Target: DUF3806 domain-containing protein, from Nocardioides
Target sequence: MPWFRKSSAEGPAPEATPGATETTPPAVERLTEDEVEWVRATIAELAEQGVRLGDIDDLGRHYDELLEGWLRLREADRPEPSGVLDQIGLAFGQHLADHTGLEWCVATDAQGVTIALHRPRTPGRVLLFPVDMVSKRWAAQETRVLPALARATIDAVLQIP
Starting binder sequence: MKYIIYFFDSETDRFYTREEIEELIKEARENPDDEEAKEILERLEGYTPEDIDRGDAIYVEVD
All structures and outcomes below were computed, not measured, and no experiment has yet checked any of these effects.

### Step 1: R54E + A57V

R54E, in the loop before the binder's third strand, was combined with A57V, at the start of that strand. The pair was less likely to bind than the starting design, by the model, so the starting design stayed the baseline. R54 had formed a salt bridge with the target's D109, hydrogen-bonded to the backbone of G112 and packed against T114, F129 and D132. E54 only grazed K136, while residue 57 touched L127 and L128 lightly in both versions. The pose shifted, and binder D53 lost its salt bridge with K136. Reversing the charge beside D109 probably hurt, although A57V was not tested separately here.

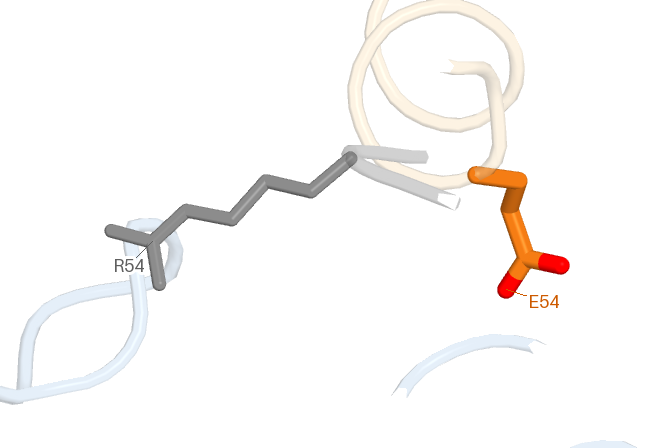
Close-up of R54E, with the old side chain in gray and the new one in orange; target residues are shown in blue in these views, but none is close enough to be drawn here. In every panel, a dashed line is a polar contact in that particular model; the text goes by what most predictions agree on, which may be fewer bonds.

### Step 2: Y6P + G46P

Y6P fell in the binder's first strand and G46P in a loop. By the model, this version was less likely to bind, and the baseline was unchanged. Y6 had packed its aromatic ring against the target's I160, whereas G46 had only brushed A16. With both prolines in place, neither position could be placed reliably against the target. Proline fits poorly inside a strand and lacks tyrosine's aromatic ring, so Y6P may be the more harmful change, but the pair was not separated.

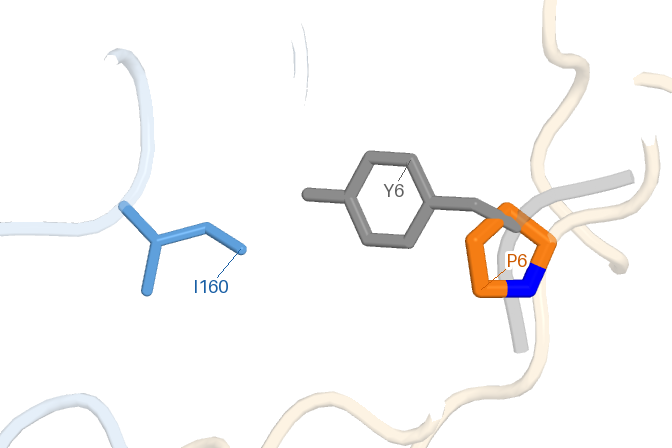
Close-up of Y6P, with the target's I160.

### Step 3: R18K + D63P

R18K was made in the first helix and D63P at the binder's C-terminal end. The model rated the result about as likely to bind as the baseline, which was kept. R18 had lightly touched the target's T21; K18 lightly touched the target's P18 instead. Residue 63 had no steady contact before or after. Binder M1 lost its packing on P25, apparently at little cost. Since lysine keeps arginine's positive charge and the contacts here were slight, a small effect is unsurprising.

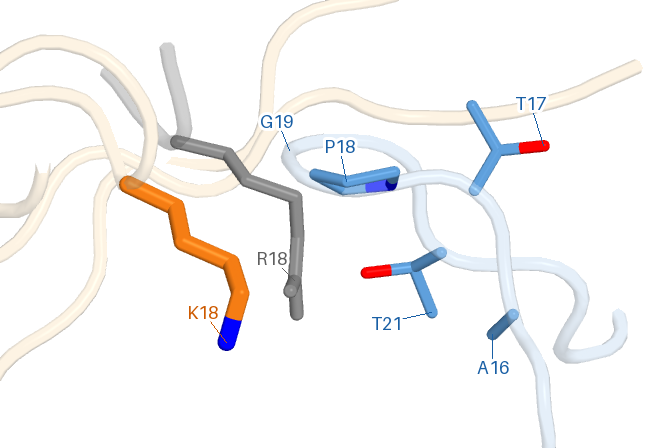
Close-up of R18K, with the target's A16, T17, P18, G19 and T21.

### Step 4: F8L + P49S

F8L was in the first strand, and P49S was in a loop. Together they made the design less likely to bind, by the model, and were not carried forward. F8 had packed against the target's L149 and A152; L8 reached only L149. P49 had packed on T21, a contact S49 did not keep. The pose also moved: binder I5 gained packing on T23, while M1 lost P25 and Y6 lost I160. Leucine's smaller, non-aromatic side chain may have covered this greasy patch less well, though P49S could have contributed.

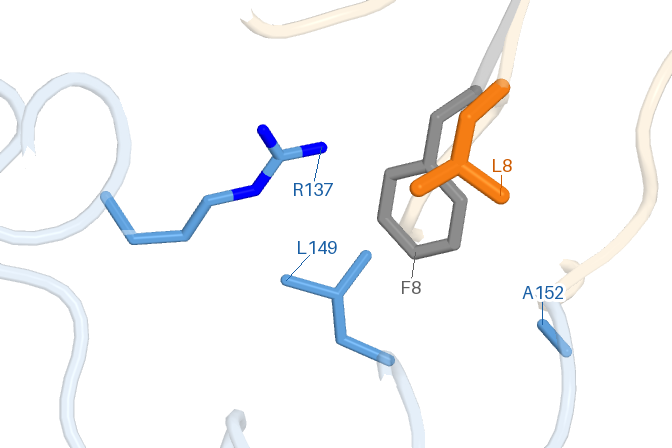
Close-up of F8L, with the target's R137, L149 and A152.

### Step 5: E61M

The single mutation E61M lay near the end of the third strand. It left the design about as likely to bind, by the model, and the baseline stood. E61 had paired its negative charge with the target's R125, packed on it, and formed backbone hydrogen bonds with G124 and R125. M61 lost the salt bridge and the G124 bond but packed on both P25 and R125. Elsewhere, binder Y3 gained a backbone bond with T21, and R54 lost its bond to the G112 backbone. Methionine's nonpolar contact may have offset the lost charge pair.

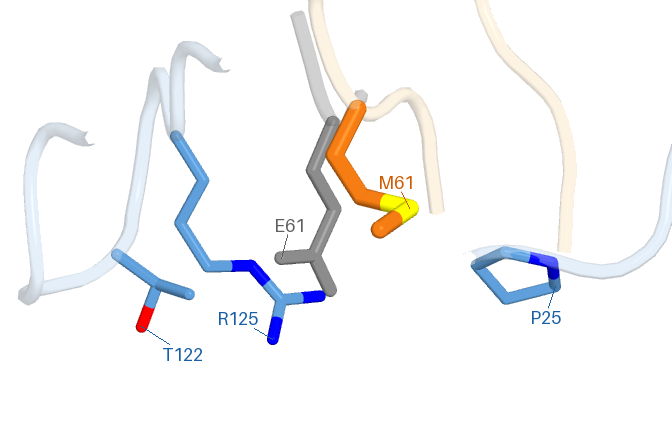
Close-up of E61M, with the target's P25, T122 and R125.

### Step 6: V60Y

V60Y, also tested alone, sat next to E61 in the third strand. The mutated design was more likely to bind, by the model, and became the new baseline. V60 had packed only on the target's I160, whereas Y60 packed on G124, I160 and P161. The pose shifted, and E61 lost its salt bridge with R125. The larger aromatic side chain probably helped by covering more of the target's surface, outweighing that loss.

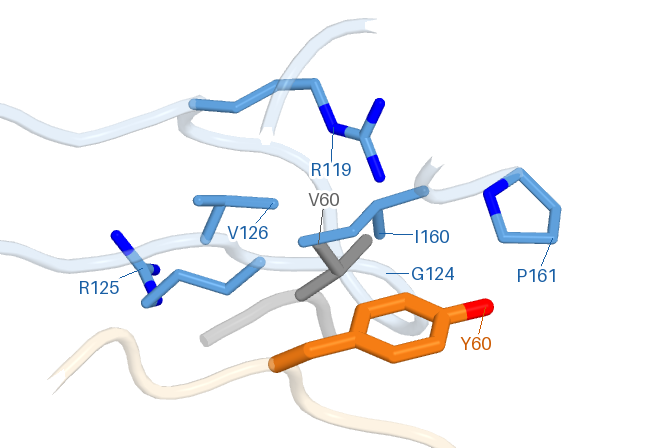
Close-up of V60Y, with the target's R119, G124, R125, V126, I160 and P161.

### Step 7: I4P + E61M

I4P, in the first strand, was joined to E61M on the Y60 baseline. This combination was far less likely to bind, by the model, and was dropped. I4 had made no steady contact with the target. E61 had packed on P123 and R125 and formed backbone bonds with G124 and R125. Neither new residue could be placed with confidence. E61M alone had made little difference on the earlier baseline, so a proline disrupting the strand is the likelier cause, though I4P was never tested alone.

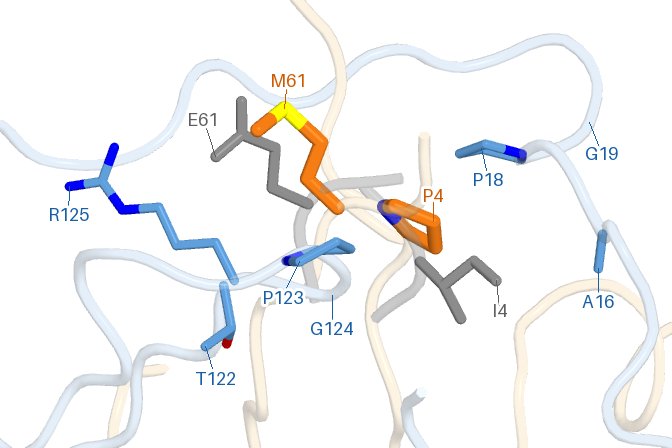
Close-up of E61M and I4P, with the target's A16, P18, G19, T122, P123, G124 and R125.

### Step 8: Y16L + Y60V

Y16L changed a second-strand residue without steady target contact, and Y60V restored the original valine. The model found this design about as likely to bind as the baseline, which kept Y60. V60 again packed only on I160, giving up G124 and P161. In return, binder Y59 packed on P26 and E61 regained its salt bridge with R125, although it lost its backbone bond with G124. These gains may have balanced the smaller side chain at position 60; any contribution from Y16L is unknown.

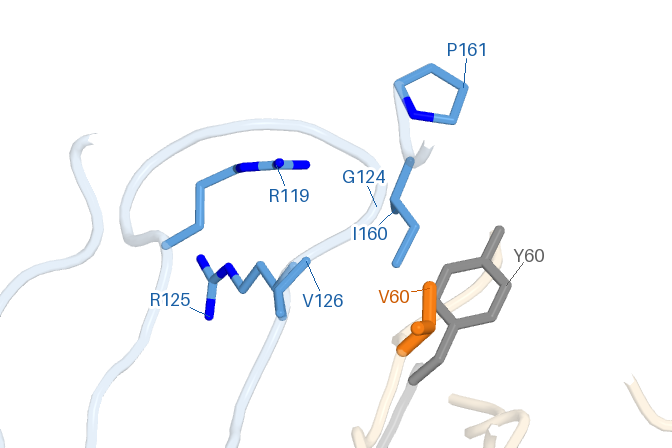
Close-up of Y60V, with the target's R119, G124, R125, V126, I160 and P161.

### Step 9: I4M + D56S

I4M was again in the first strand, and D56S was in the loop before the third. The pair was far less likely to bind, by the model, leaving the baseline in place. D56 had packed on the target's K136 and formed salt bridges with K136 and R137. S56 kept only a hydrogen bond to K136. Residue 4 had no steady contact in either version. Binder D53 also lost its packing on K136, Y6 lost I160 and Y60 lost G124. Removing a negative charge opposite two basic residues is a plausible main cause, but I4M cannot be excluded.

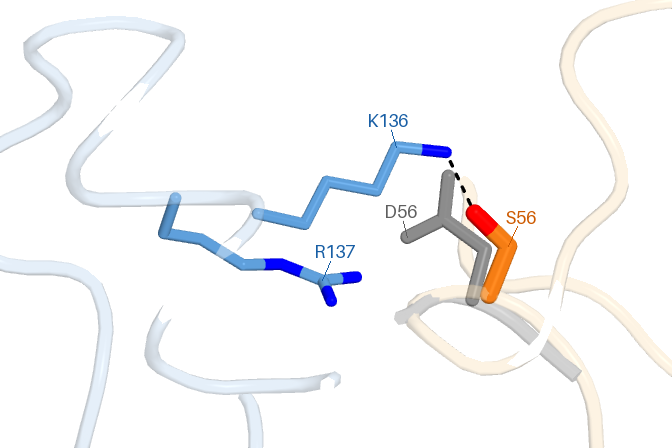
Close-up of D56S, with the target's K136 and R137.

### Step 10: R14M + D63G

R14M changed the second strand, and D63G the C-terminal end. By the model, the result was far less likely to bind, and the baseline remained. R14 had only grazed the target's A152 and D63 had only grazed P123; both touches vanished. Meanwhile, Y3 gained packing on P26 and E61 regained its salt bridge with R125. These contacts do not explain so large a drop.

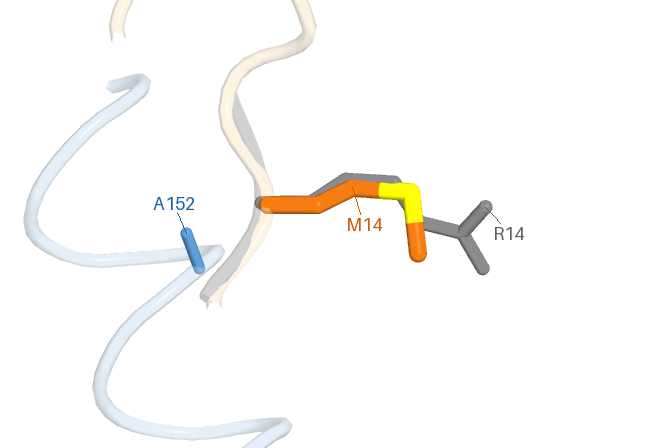
Close-up of R14M, with the target's A152.

### Step 11: D13N + A57V

D13N, in the second strand, accompanied a second trial of A57V. This pair was more likely to bind, by the model, and became the new baseline. N13 kept D13's light touch on the target's A148 and A152, and V57 kept A57's on L127, L128 and F129. The visible gain was at binder Y59, which now packed on P26 and L127. That added aromatic contact may have helped, but the separate contributions of D13N and A57V are unresolved.

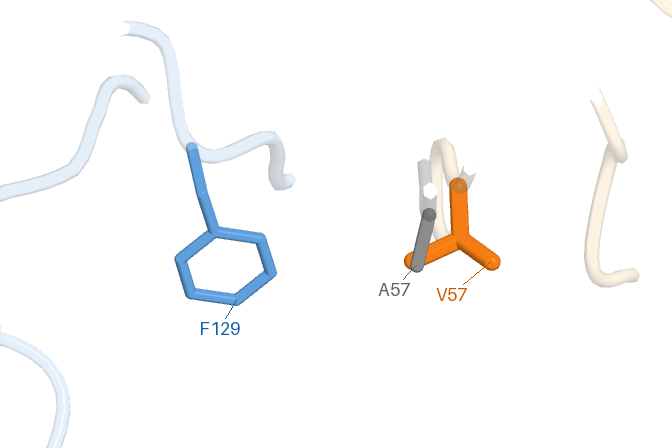
Close-up of A57V, with the target's F129.

### Step 12: F8Y + T48D

F8Y returned to the first-strand position tested in step 4, while T48D changed a loop residue with no steady target contact. The model made this version more likely to bind, and it replaced the baseline. Y8 packed on the target's L149 and A152, just as F8 had, and D48 remained without steady contact. Tyrosine preserves the aromatic ring, which fits the unchanged packing, but the contacts do not explain the improvement.

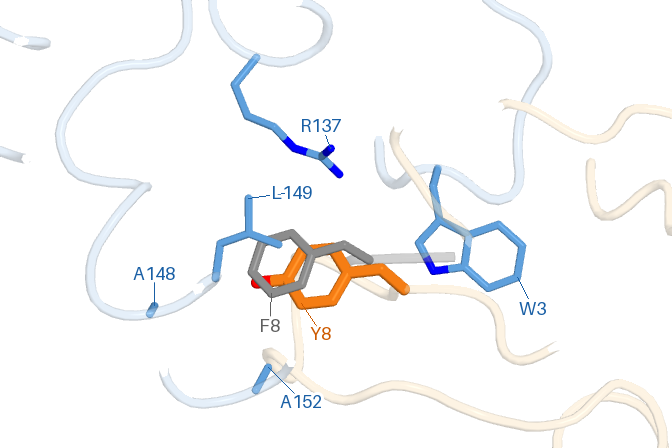
Close-up of F8Y, with the target's W3, R137, A148, L149 and A152.

### Step 13: D9W + D53Q

D9W was in the first strand and D53Q in the loop before the third. Together they were far less likely to bind, by the model, and were discarded. D53 had packed on the target's K136 and formed a salt bridge with it; the uncharged Q53 barely touched it. Residue 9 lacked steady contact throughout. Binder I5 gained T23, and E61 regained its salt bridge with R125, without rescuing the prediction. Losing the charge pair with K136 probably mattered, though the large tryptophan may also have done harm.

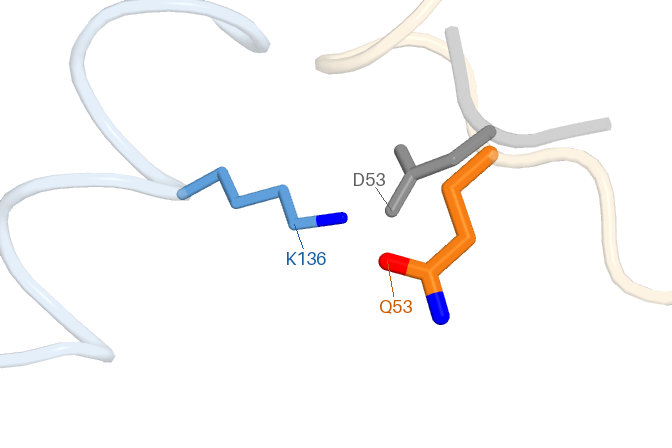
Close-up of D53Q, with the target's K136.

### Step 14: G55H + E61N

G55H altered the same loop, and E61N the third strand. The design became far less likely to bind, by the model, so the baseline held. G55 had used its backbone to hydrogen-bond to the target's R137; H55 packed on D132 and K136 instead. N61 kept the backbone bonds with G124 and R125 and added a side-chain bond to the G124 backbone, but lost packing on T122 and P123. Nearby, D53 lost its packing on K136, and R54 lost its bond to the G112 backbone and its packing on D132. Histidine's bulk may have disturbed this loop, but E61N was changed too.

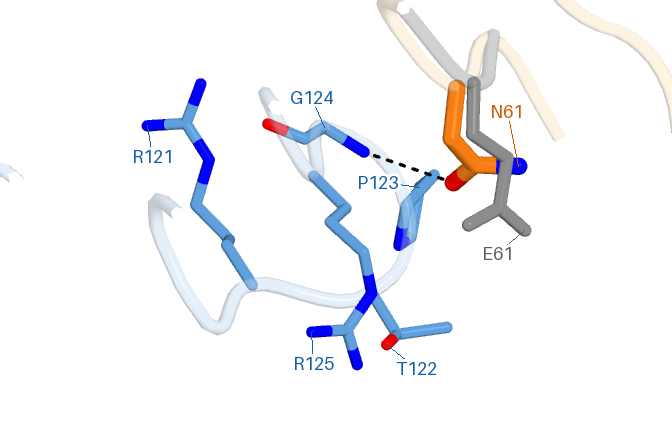
Close-up of E61N, with the target's R121, T122, P123, G124 and R125.

### Step 15: I21A + E61K

I21A was in the first helix, away from steady target contact, and E61K was in the third strand. This pair was far less likely to bind, by the model, and was not kept. E61 had packed on T122, P123 and R125, with backbone bonds to G124 and R125. K61 retained only its packing on R125 and the backbone bond there. Binder Y60 moved its packing from G124 to R125. Placing a positive charge beside the target's R125 probably hurt, but I21A may also have contributed.

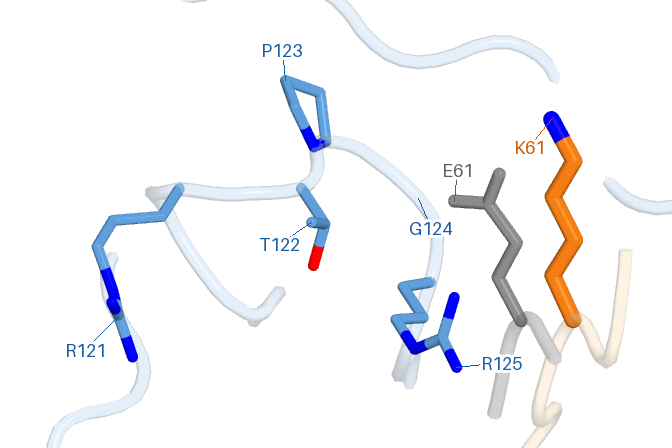
Close-up of E61K, with the target's R121, T122, P123, G124 and R125.

### Step 16: R43K + I52Y

R43K was in the second helix, without steady target contact, and I52Y was in the loop before the third strand. The model judged the pair less likely to bind, and the baseline was retained. I52 had lightly touched the target's E22 and T23, while Y52 held no steady contact. The larger side chain may have fitted poorly there, but such slight contacts give only a weak explanation.

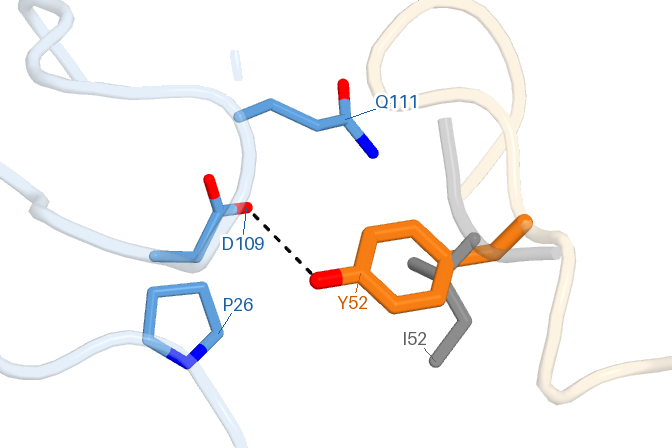
Close-up of I52Y, with the target's P26, D109 and Q111.

### Overall best and what the target favors

The overall best was the design from step 12, carrying F8Y, D13N, T48D, A57V and V60Y. It was far more likely to bind than the starting design, by the model.
Best binder sequence: MKYIIYFYDSETNRFYTREEIEELIKEARENPDDEEAKEILERLEGYDPEDIDRGDVIYYEVD

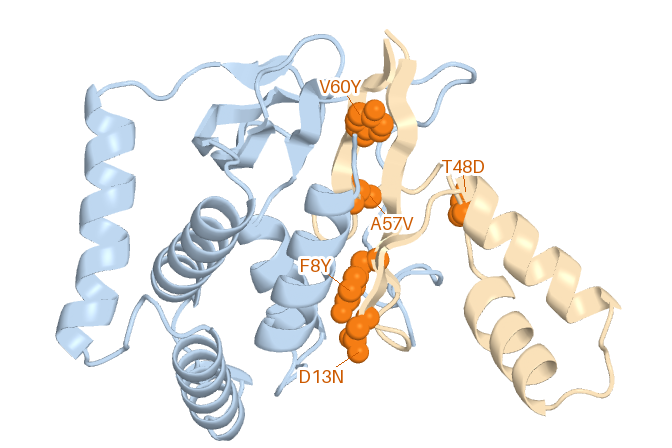
The whole complex, with the target in pale blue, the binder in pale orange and the side chains that differ from the start as orange spheres.

The predictions favor a charged loop flanked by strands with aromatic side chains. In the loop, acidic residues at 53 and 56 suit the target's basic K136 and R137; the designs that neutralized either fell sharply, although each carried a second mutation. Position 54 favors arginine, which can pair with D109 and D132, and an acid there is best avoided. Glycine at 55 is the safer choice.

On the strands, position 8 favors an aromatic ring against L149 and A152, and Y6 packs on I160. At 60, tyrosine covers G124, I160 and P161 and helped when tested alone, yet restoring valine alongside Y16L cost little. Y59 adds aromatic contact with P25, P26, L127 and F129. Position 61 accepted methionine on its own, while asparagine and lysine appeared only in pairs that fell sharply; a positive charge beside R125 is a reasonable thing to avoid.

Prolines in the first strand are also best avoided, though both were tested only in pairs. Valine at 57 appeared in one weaker and one stronger pair, so its own value remains open.